# Mutating a nanobody against gamma-glutamylcyclotransferase

The target is gamma-glutamylcyclotransferase from Gammaproteobacteria.

Target sequence: MRANVMENSYLFVYGTLRPRSGHEMSCWLAEKSHYIGAATLKGQLYQVSYYPALVAGNEWVLGDVYACPSDVWPHLDIFEEAVGLEPEYERHLTPILLATGQWLSAWVYWYQQPTTSLKPVVGGDWLTFVNVT

Starting nanobody, numbered sequentially rather than by an antibody scheme: QVQLQESGGGLVQAGGSLRLSCTTSGFDVSEAVLSWFRQAPGEEREFVGAIAWFNGNTDYADSVKGRFTISRDNAKNTFYLQMNSLKTEDTAVYYCAAPVIDDENPTTLIEYWGQGTQVTVSS

All structures and outcomes here are computed, with each effect judged by comparing predicted complexes rather than by measurement.

## 1. N to H at position 57

The binder's N57, in CDR2, only grazes target K42 and G57. Histidine here is predicted to be harmless. Its ring rests against target K42, but the extra contact brings no clear advantage, so the starting design remains the template, the best design so far.

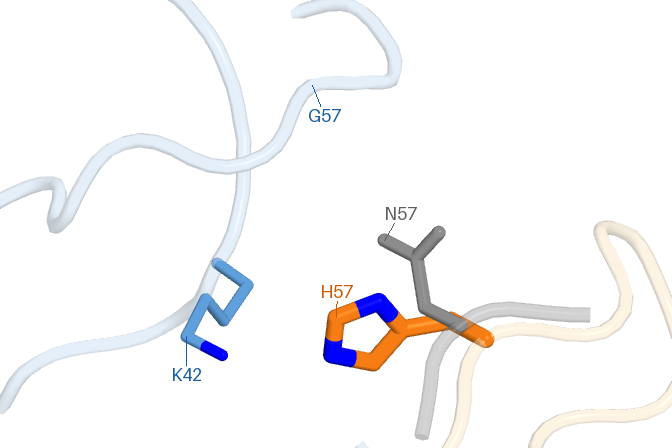
N to H at position 57, with the old side chain in gray, the new one in orange, and target K42 and G57 in blue. Dashes in these pictures mark polar contacts in a single prediction; a bond that most other predictions lack is treated as absent in the text.

## 2. L to F at position 109

In CDR3, L109 forms a backbone-to-backbone hydrogen bond with target M6 and packs against target M6 and L93. Predicted affinity is much lower with phenylalanine, and leucine stays. The variant has no reliable pose, so its contacts are unknown. A rigid aromatic ring may be too bulky to fit while the backbones remain paired.

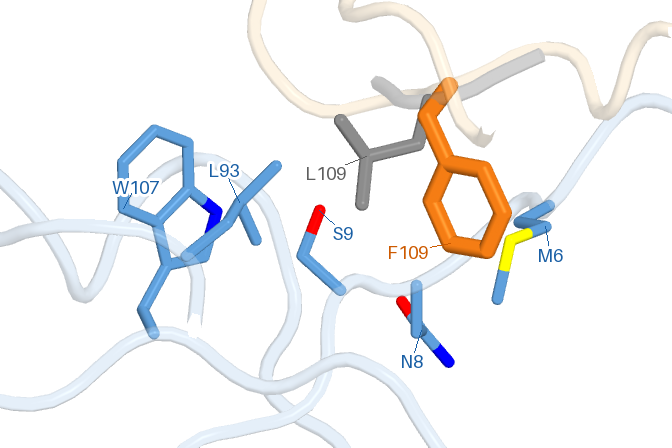
L to F at position 109, overlaid on the template's pose, with target M6, L93 and W107.

## 3. E to R at position 111

The backbone of E111, also in CDR3, hydrogen-bonds to that of target N4. Reversing the charge is disfavored by the calculation on this template, and the mutation is dropped. No dependable pose emerges. Arginine could in principle make the same backbone bond, so the contacts do not explain the loss.

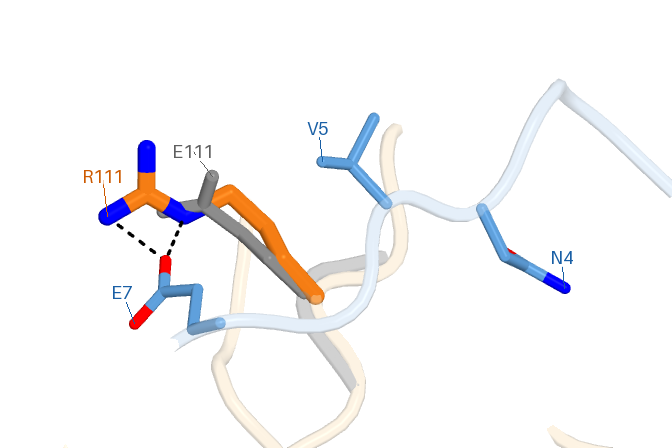
E to R at position 111, beside target N4, V5 and E7.

## 4. L to M at position 109

This round puts a flexible, unbranched chain in place of the leucine lying against target M6 and L93. It is predicted to be very harmful, and the binder's placement becomes uncertain. Since methionine and phenylalanine are both hydrophobic, the site probably depends on leucine's particular shape.

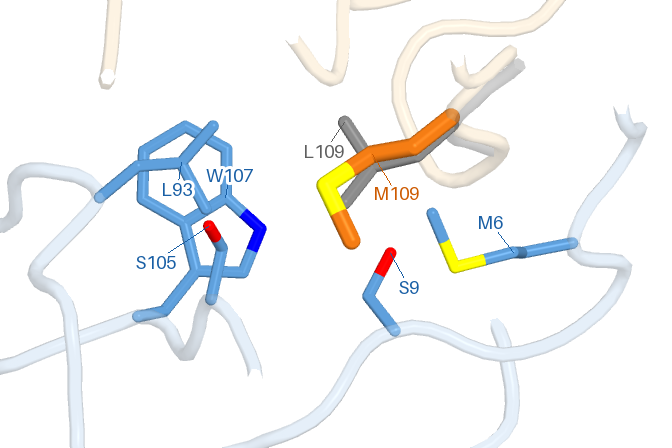
L to M at position 109, among target M6, S9, L93, S105 and W107.

## 5. F to Y at position 54

F54 in CDR2 sits against target H92 and W110, and tyrosine adds a hydroxyl to its ring. The calculation strongly disfavors the mutation and finds no convincing pose. The hydroxyl may lack room, or may be buried without a hydrogen-bond partner.

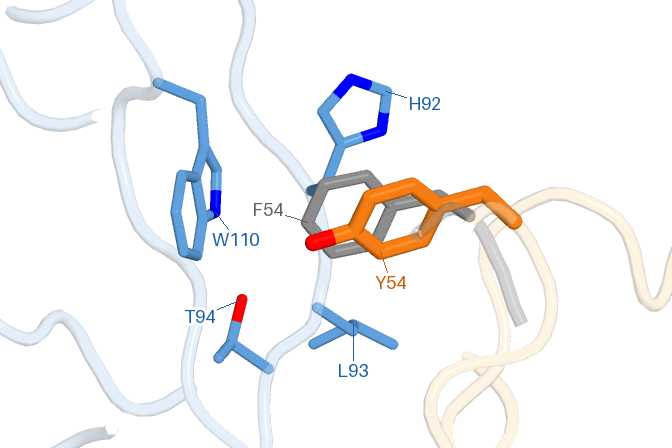
F to Y at position 54, overlaid on the template's pose, with target H92, L93, T94 and W110.

## 6. F to M at position 54

Methionine replaces the same ring, offering target H92 and W110 a slimmer nonpolar partner. Predicted affinity is far lower, and the complex cannot be modelled with confidence. A flexible chain is plausibly a poor substitute for a flat face between aromatic neighbors.

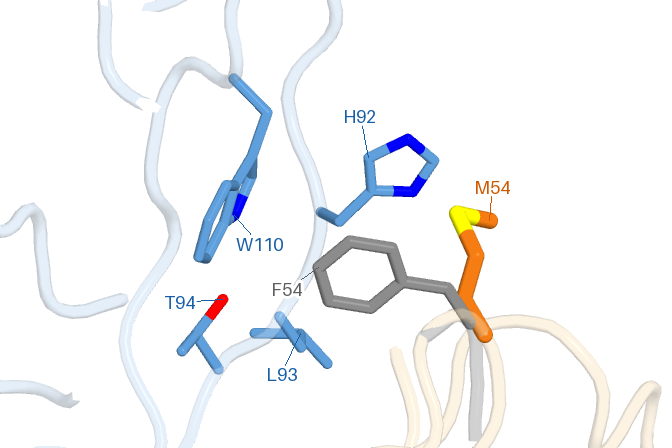
F to M at position 54, placed on the template's pose near target H92 and W110.

## 7. V to I at position 33

V33 in CDR1 nestles against target L93, T94 and P95. Isoleucine keeps its branching and adds one carbon. This is predicted to be very harmful, and valine stays. With no trustworthy pose to inspect, the best guess is that valine already fills the available space.

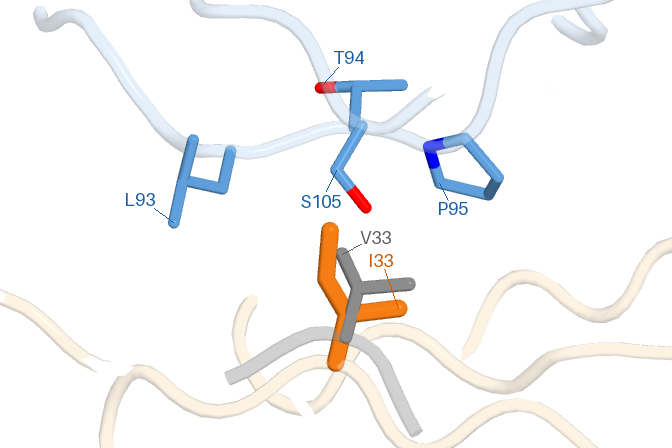
V to I at position 33, with target L93, T94, P95 and S105.

## 8. F to L at position 54

Here the ring contacting target H92 and W110 becomes a branched aliphatic group. Leucine is heavily disfavored by the calculation, leaving the binding mode unresolved. Together, the three substitutions suggest that this spot needs an aromatic ring with no polar tip.

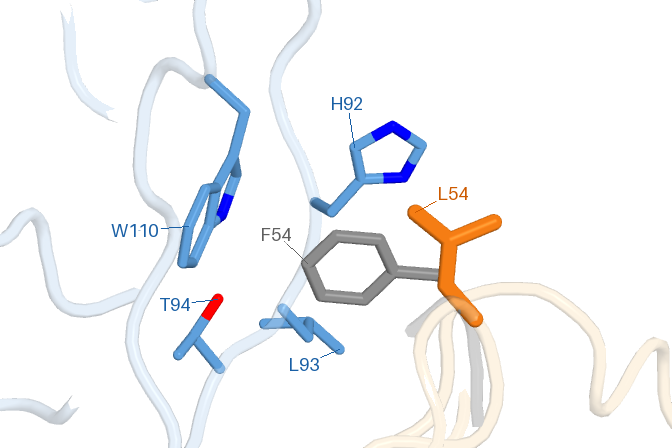
F to L at position 54, superposed on the template's pose beside target H92 and W110.

## 9. P to D at position 99

P99, near the beginning of CDR3, leans on target L93. With aspartate, predicted affinity is much higher, and this variant becomes the template.

D99 contacts target S105 and hydrogen-bonds to it, while the binder's D59 gains a contact with target W60. A carboxylate is a good acceptor for a serine hydroxyl, which probably explains part of the gain. Removing proline's backbone constraint may also let the loop settle better.

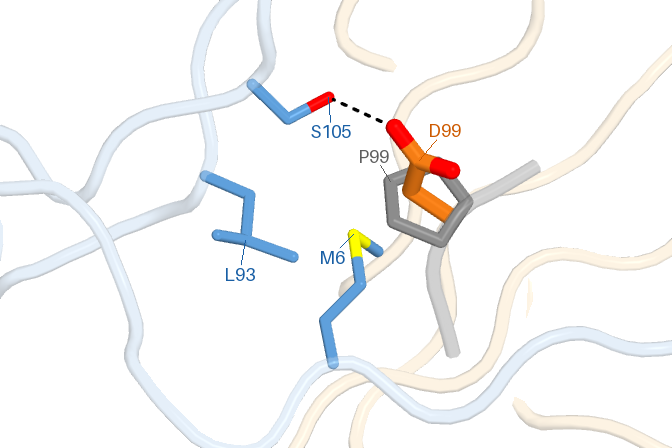
P to D at position 99, with target M6, L93 and S105.

## 10. E to T at position 31

E31 in CDR1 hydrogen-bonds to target H92 in the starting design, but in the current template it only skims target H92 and L93. Threonine is predicted to be very harmful here and is not kept.

The pose shifts, bringing T31 against target K42 and binder V33 against target W103. Binder D59 loses target W103, and binder Y112 loses target M1. The penalty may reflect this rearrangement more than any contact made by glutamate itself.

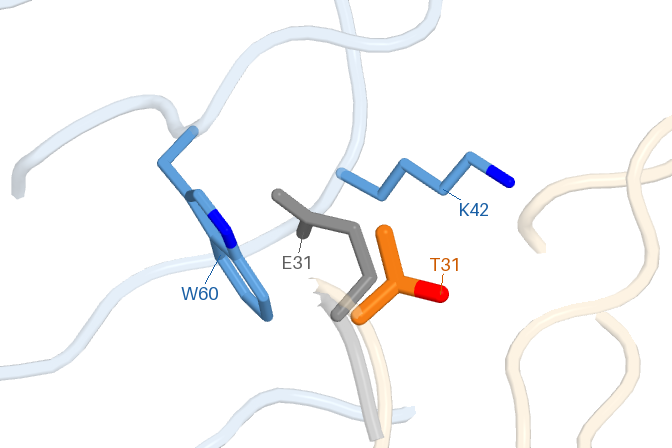
E to T at position 31, with the old binder overlaid on the new pose, near target K42 and W60.

## 11. D to N at position 59

D59 in CDR2 touches target K42, W60 and W103. Asparagine has nearly the same shape but no charge. Predicted affinity is far lower, with no reliable placement of the binder, so aspartate stays. The likely reason is the loss of a negative charge next to the target's positive K42.

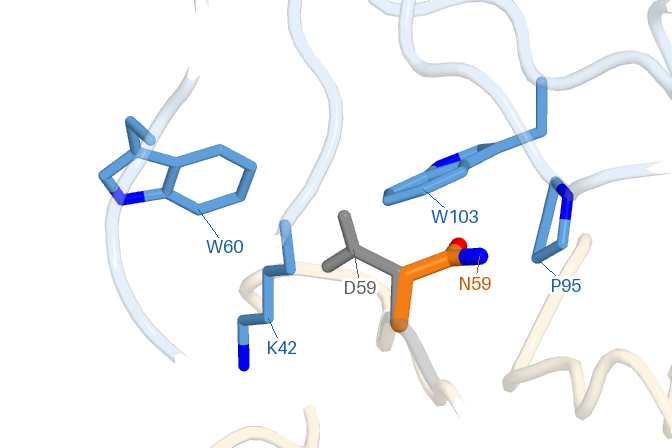
D to N at position 59, overlaid on the template's pose, with target K42, W60, P95 and W103.

## 12. I to Y at position 110

I110 in CDR3 makes only glancing contact with target A3, N4 and M6. The calculation neither favors nor disfavors tyrosine. Y110 lies against target A3 and V5, and binder I101 picks up target L93. There seems to be room for a large side chain but little reward for it, and the template keeps isoleucine.

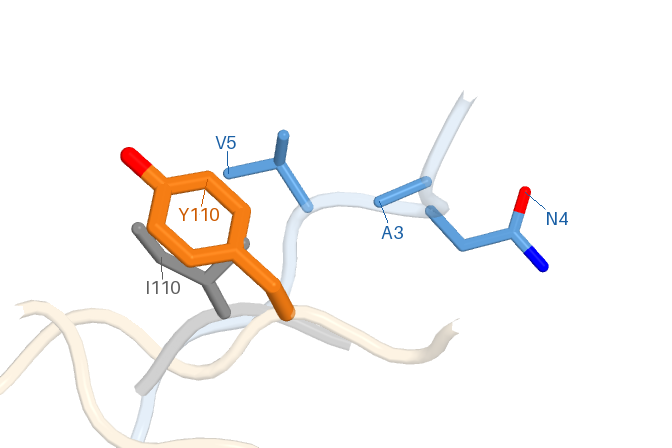
I to Y at position 110, alongside target A3, N4 and V5.

## 13. N to D at position 57

In the current template, N57 hydrogen-bonds to the backbone of target K42. Aspartate is predicted to be very harmful and gives no credible pose, so asparagine stays. Both asparagine and the histidine tolerated earlier can donate a hydrogen bond, which aspartate normally cannot. A negative charge facing backbone carbonyls could add to the cost.

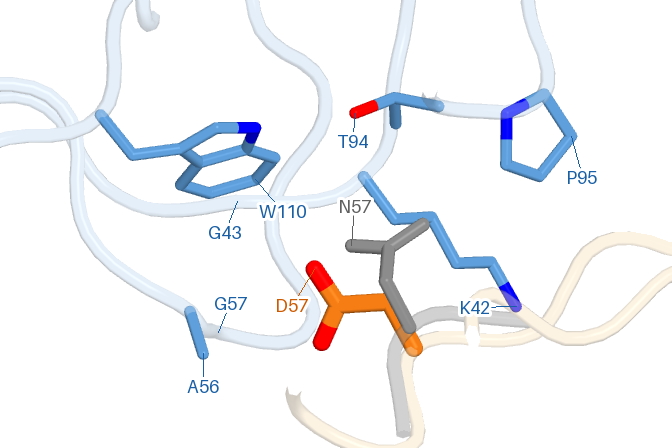
N to D at position 57, placed on the template's pose near target K42, G43, A56 and G57.

## 14. E to Y at position 31

A large aromatic residue replaces the glutamate that brushes target H92 and L93. The calculation strongly disfavors it, and the template is unchanged. The pose is uncertain. Crowding is possible, but glutamate's light contacts do not explain so large a drop.

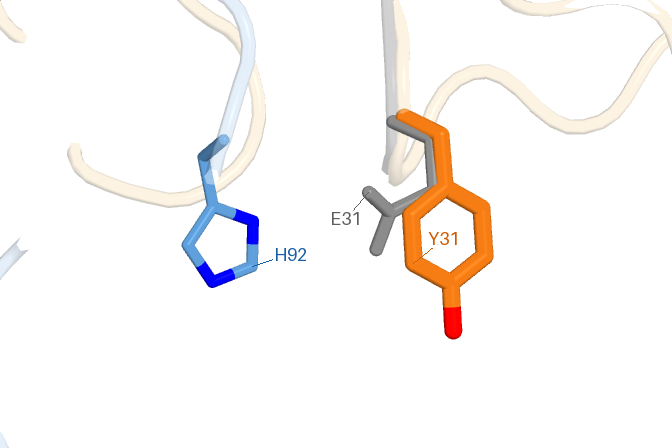
E to Y at position 31, overlaid on the template's pose beside target H92.

## 15. E to R at position 111

The mutation from round 3 is now made with D99 present. In this template, E111 has both its backbone pairing and another hydrogen bond with target N4. Arginine is predicted to be very helpful and is carried forward.

R111 keeps the backbone pairing, gives up the other bond, and packs against target M6, plausibly using its long aliphatic stem. Elsewhere, binder N57 gains a hydrogen bond to the backbone of target G57, and binder I101 reaches target L93. These gains apparently outweigh several costs: binder V33 loses target S105, binder T107 loses target S9 and S70, and binder K65 approaches the similarly charged target K42.

The templates in the two rounds differ only at position 99, so arginine's predicted benefit depends on that earlier mutation.

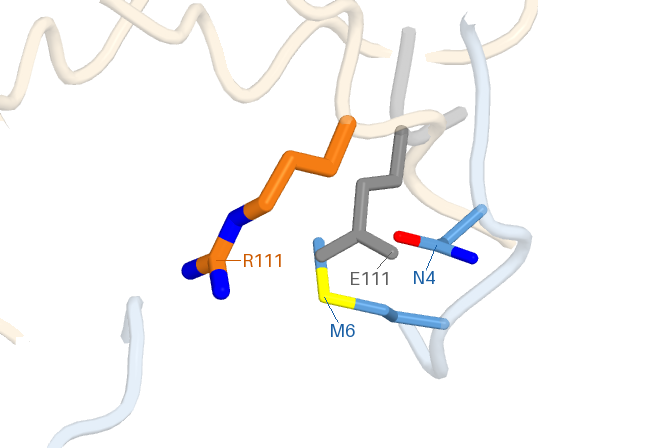
E to R at position 111, with target N4 and M6.

## 16. E to T at position 31

Threonine is tried on the template carrying D99 and R111, where E31 has only a faint contact with target L93. Predicted affinity is essentially unchanged, and glutamate is retained. T31 makes the same faint contact. The contrast with round 10 suggests that R111 helps the interface tolerate a change at its edge.

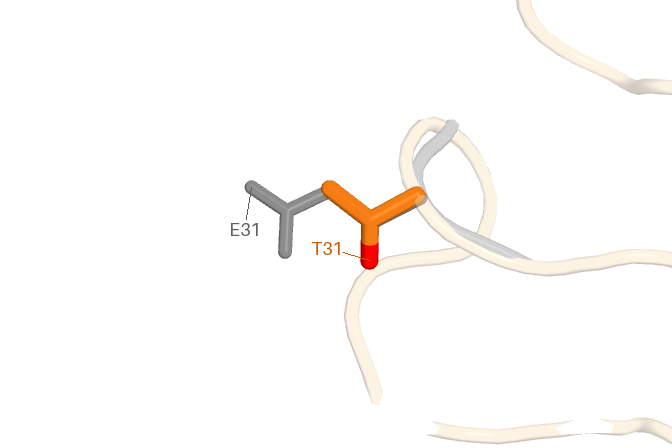
E to T at position 31, with no target residue close enough to be drawn.

## 17. V to H at position 33

Histidine puts a larger, polar ring where valine meets target L93, T94 and P95. Predicted affinity is much lower, and the mutation is discarded. No well-defined pose results. As with isoleucine, the site probably cannot accept more bulk, and polarity may worsen the fit.

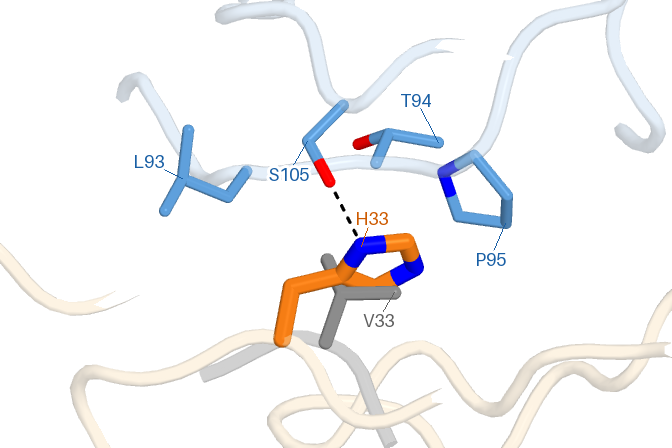
V to H at position 33, with target L93, T94, P95 and S105.

## What the target wants from a binder

The best design comes from round 15 and carries P to D at position 99 and E to R at position 111. Its predicted affinity is much higher than the starting design's, and its interface is modelled with confidence.

Final sequence: QVQLQESGGGLVQAGGSLRLSCTTSGFDVSEAVLSWFRQAPGEEREFVGAIAWFNGNTDYADSVKGRFTISRDNAKNTFYLQMNSLKTEDTAVYYCAADVIDDENPTTLIRYWGQGTQVTVSS

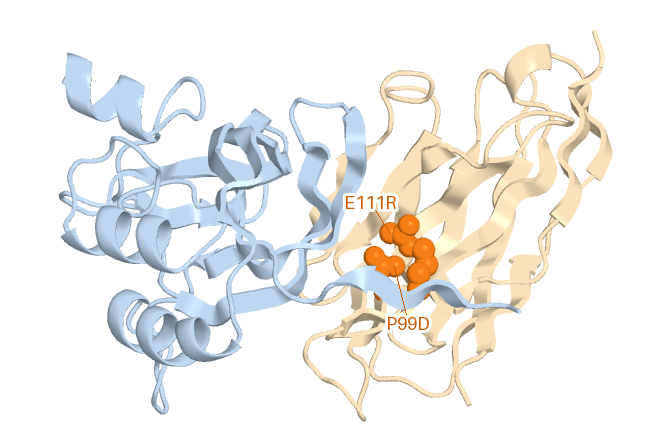
The whole final complex, with the target in pale blue, the binder in pale orange, and the mutated side chains D99 and R111 as orange spheres.

The predictions favor a binder whose CDR3 and adjoining framework run along the target's N-terminal segment, with binder T107, L109, R111 and W113 pairing backbone to backbone with target N8, M6, N4 and R2. They favor aspartate at binder position 99 to hydrogen-bond with target S105 and, once that is present, arginine at 111 against target M6.

For nonpolar packing, the calculation prefers closely fitted binder side chains: valine at 33 against target L93 to P95, phenylalanine at 54 against target H92 and W110, and leucine at 109 against target M6 and L93. Even conservative replacements at these positions are strongly disfavored. Around target K42, it favors a negative charge at binder position 59 and a hydrogen-bond donor at 57, so neutralizing the first or making the second acidic is best avoided.

Extra bulk at binder position 110 brings no predicted gain, and the mutations tried at 31 range from harmless to very harmful. At both 31 and 111, the predicted effect depends on the rest of the binder, so a result on one template may not carry over to the next.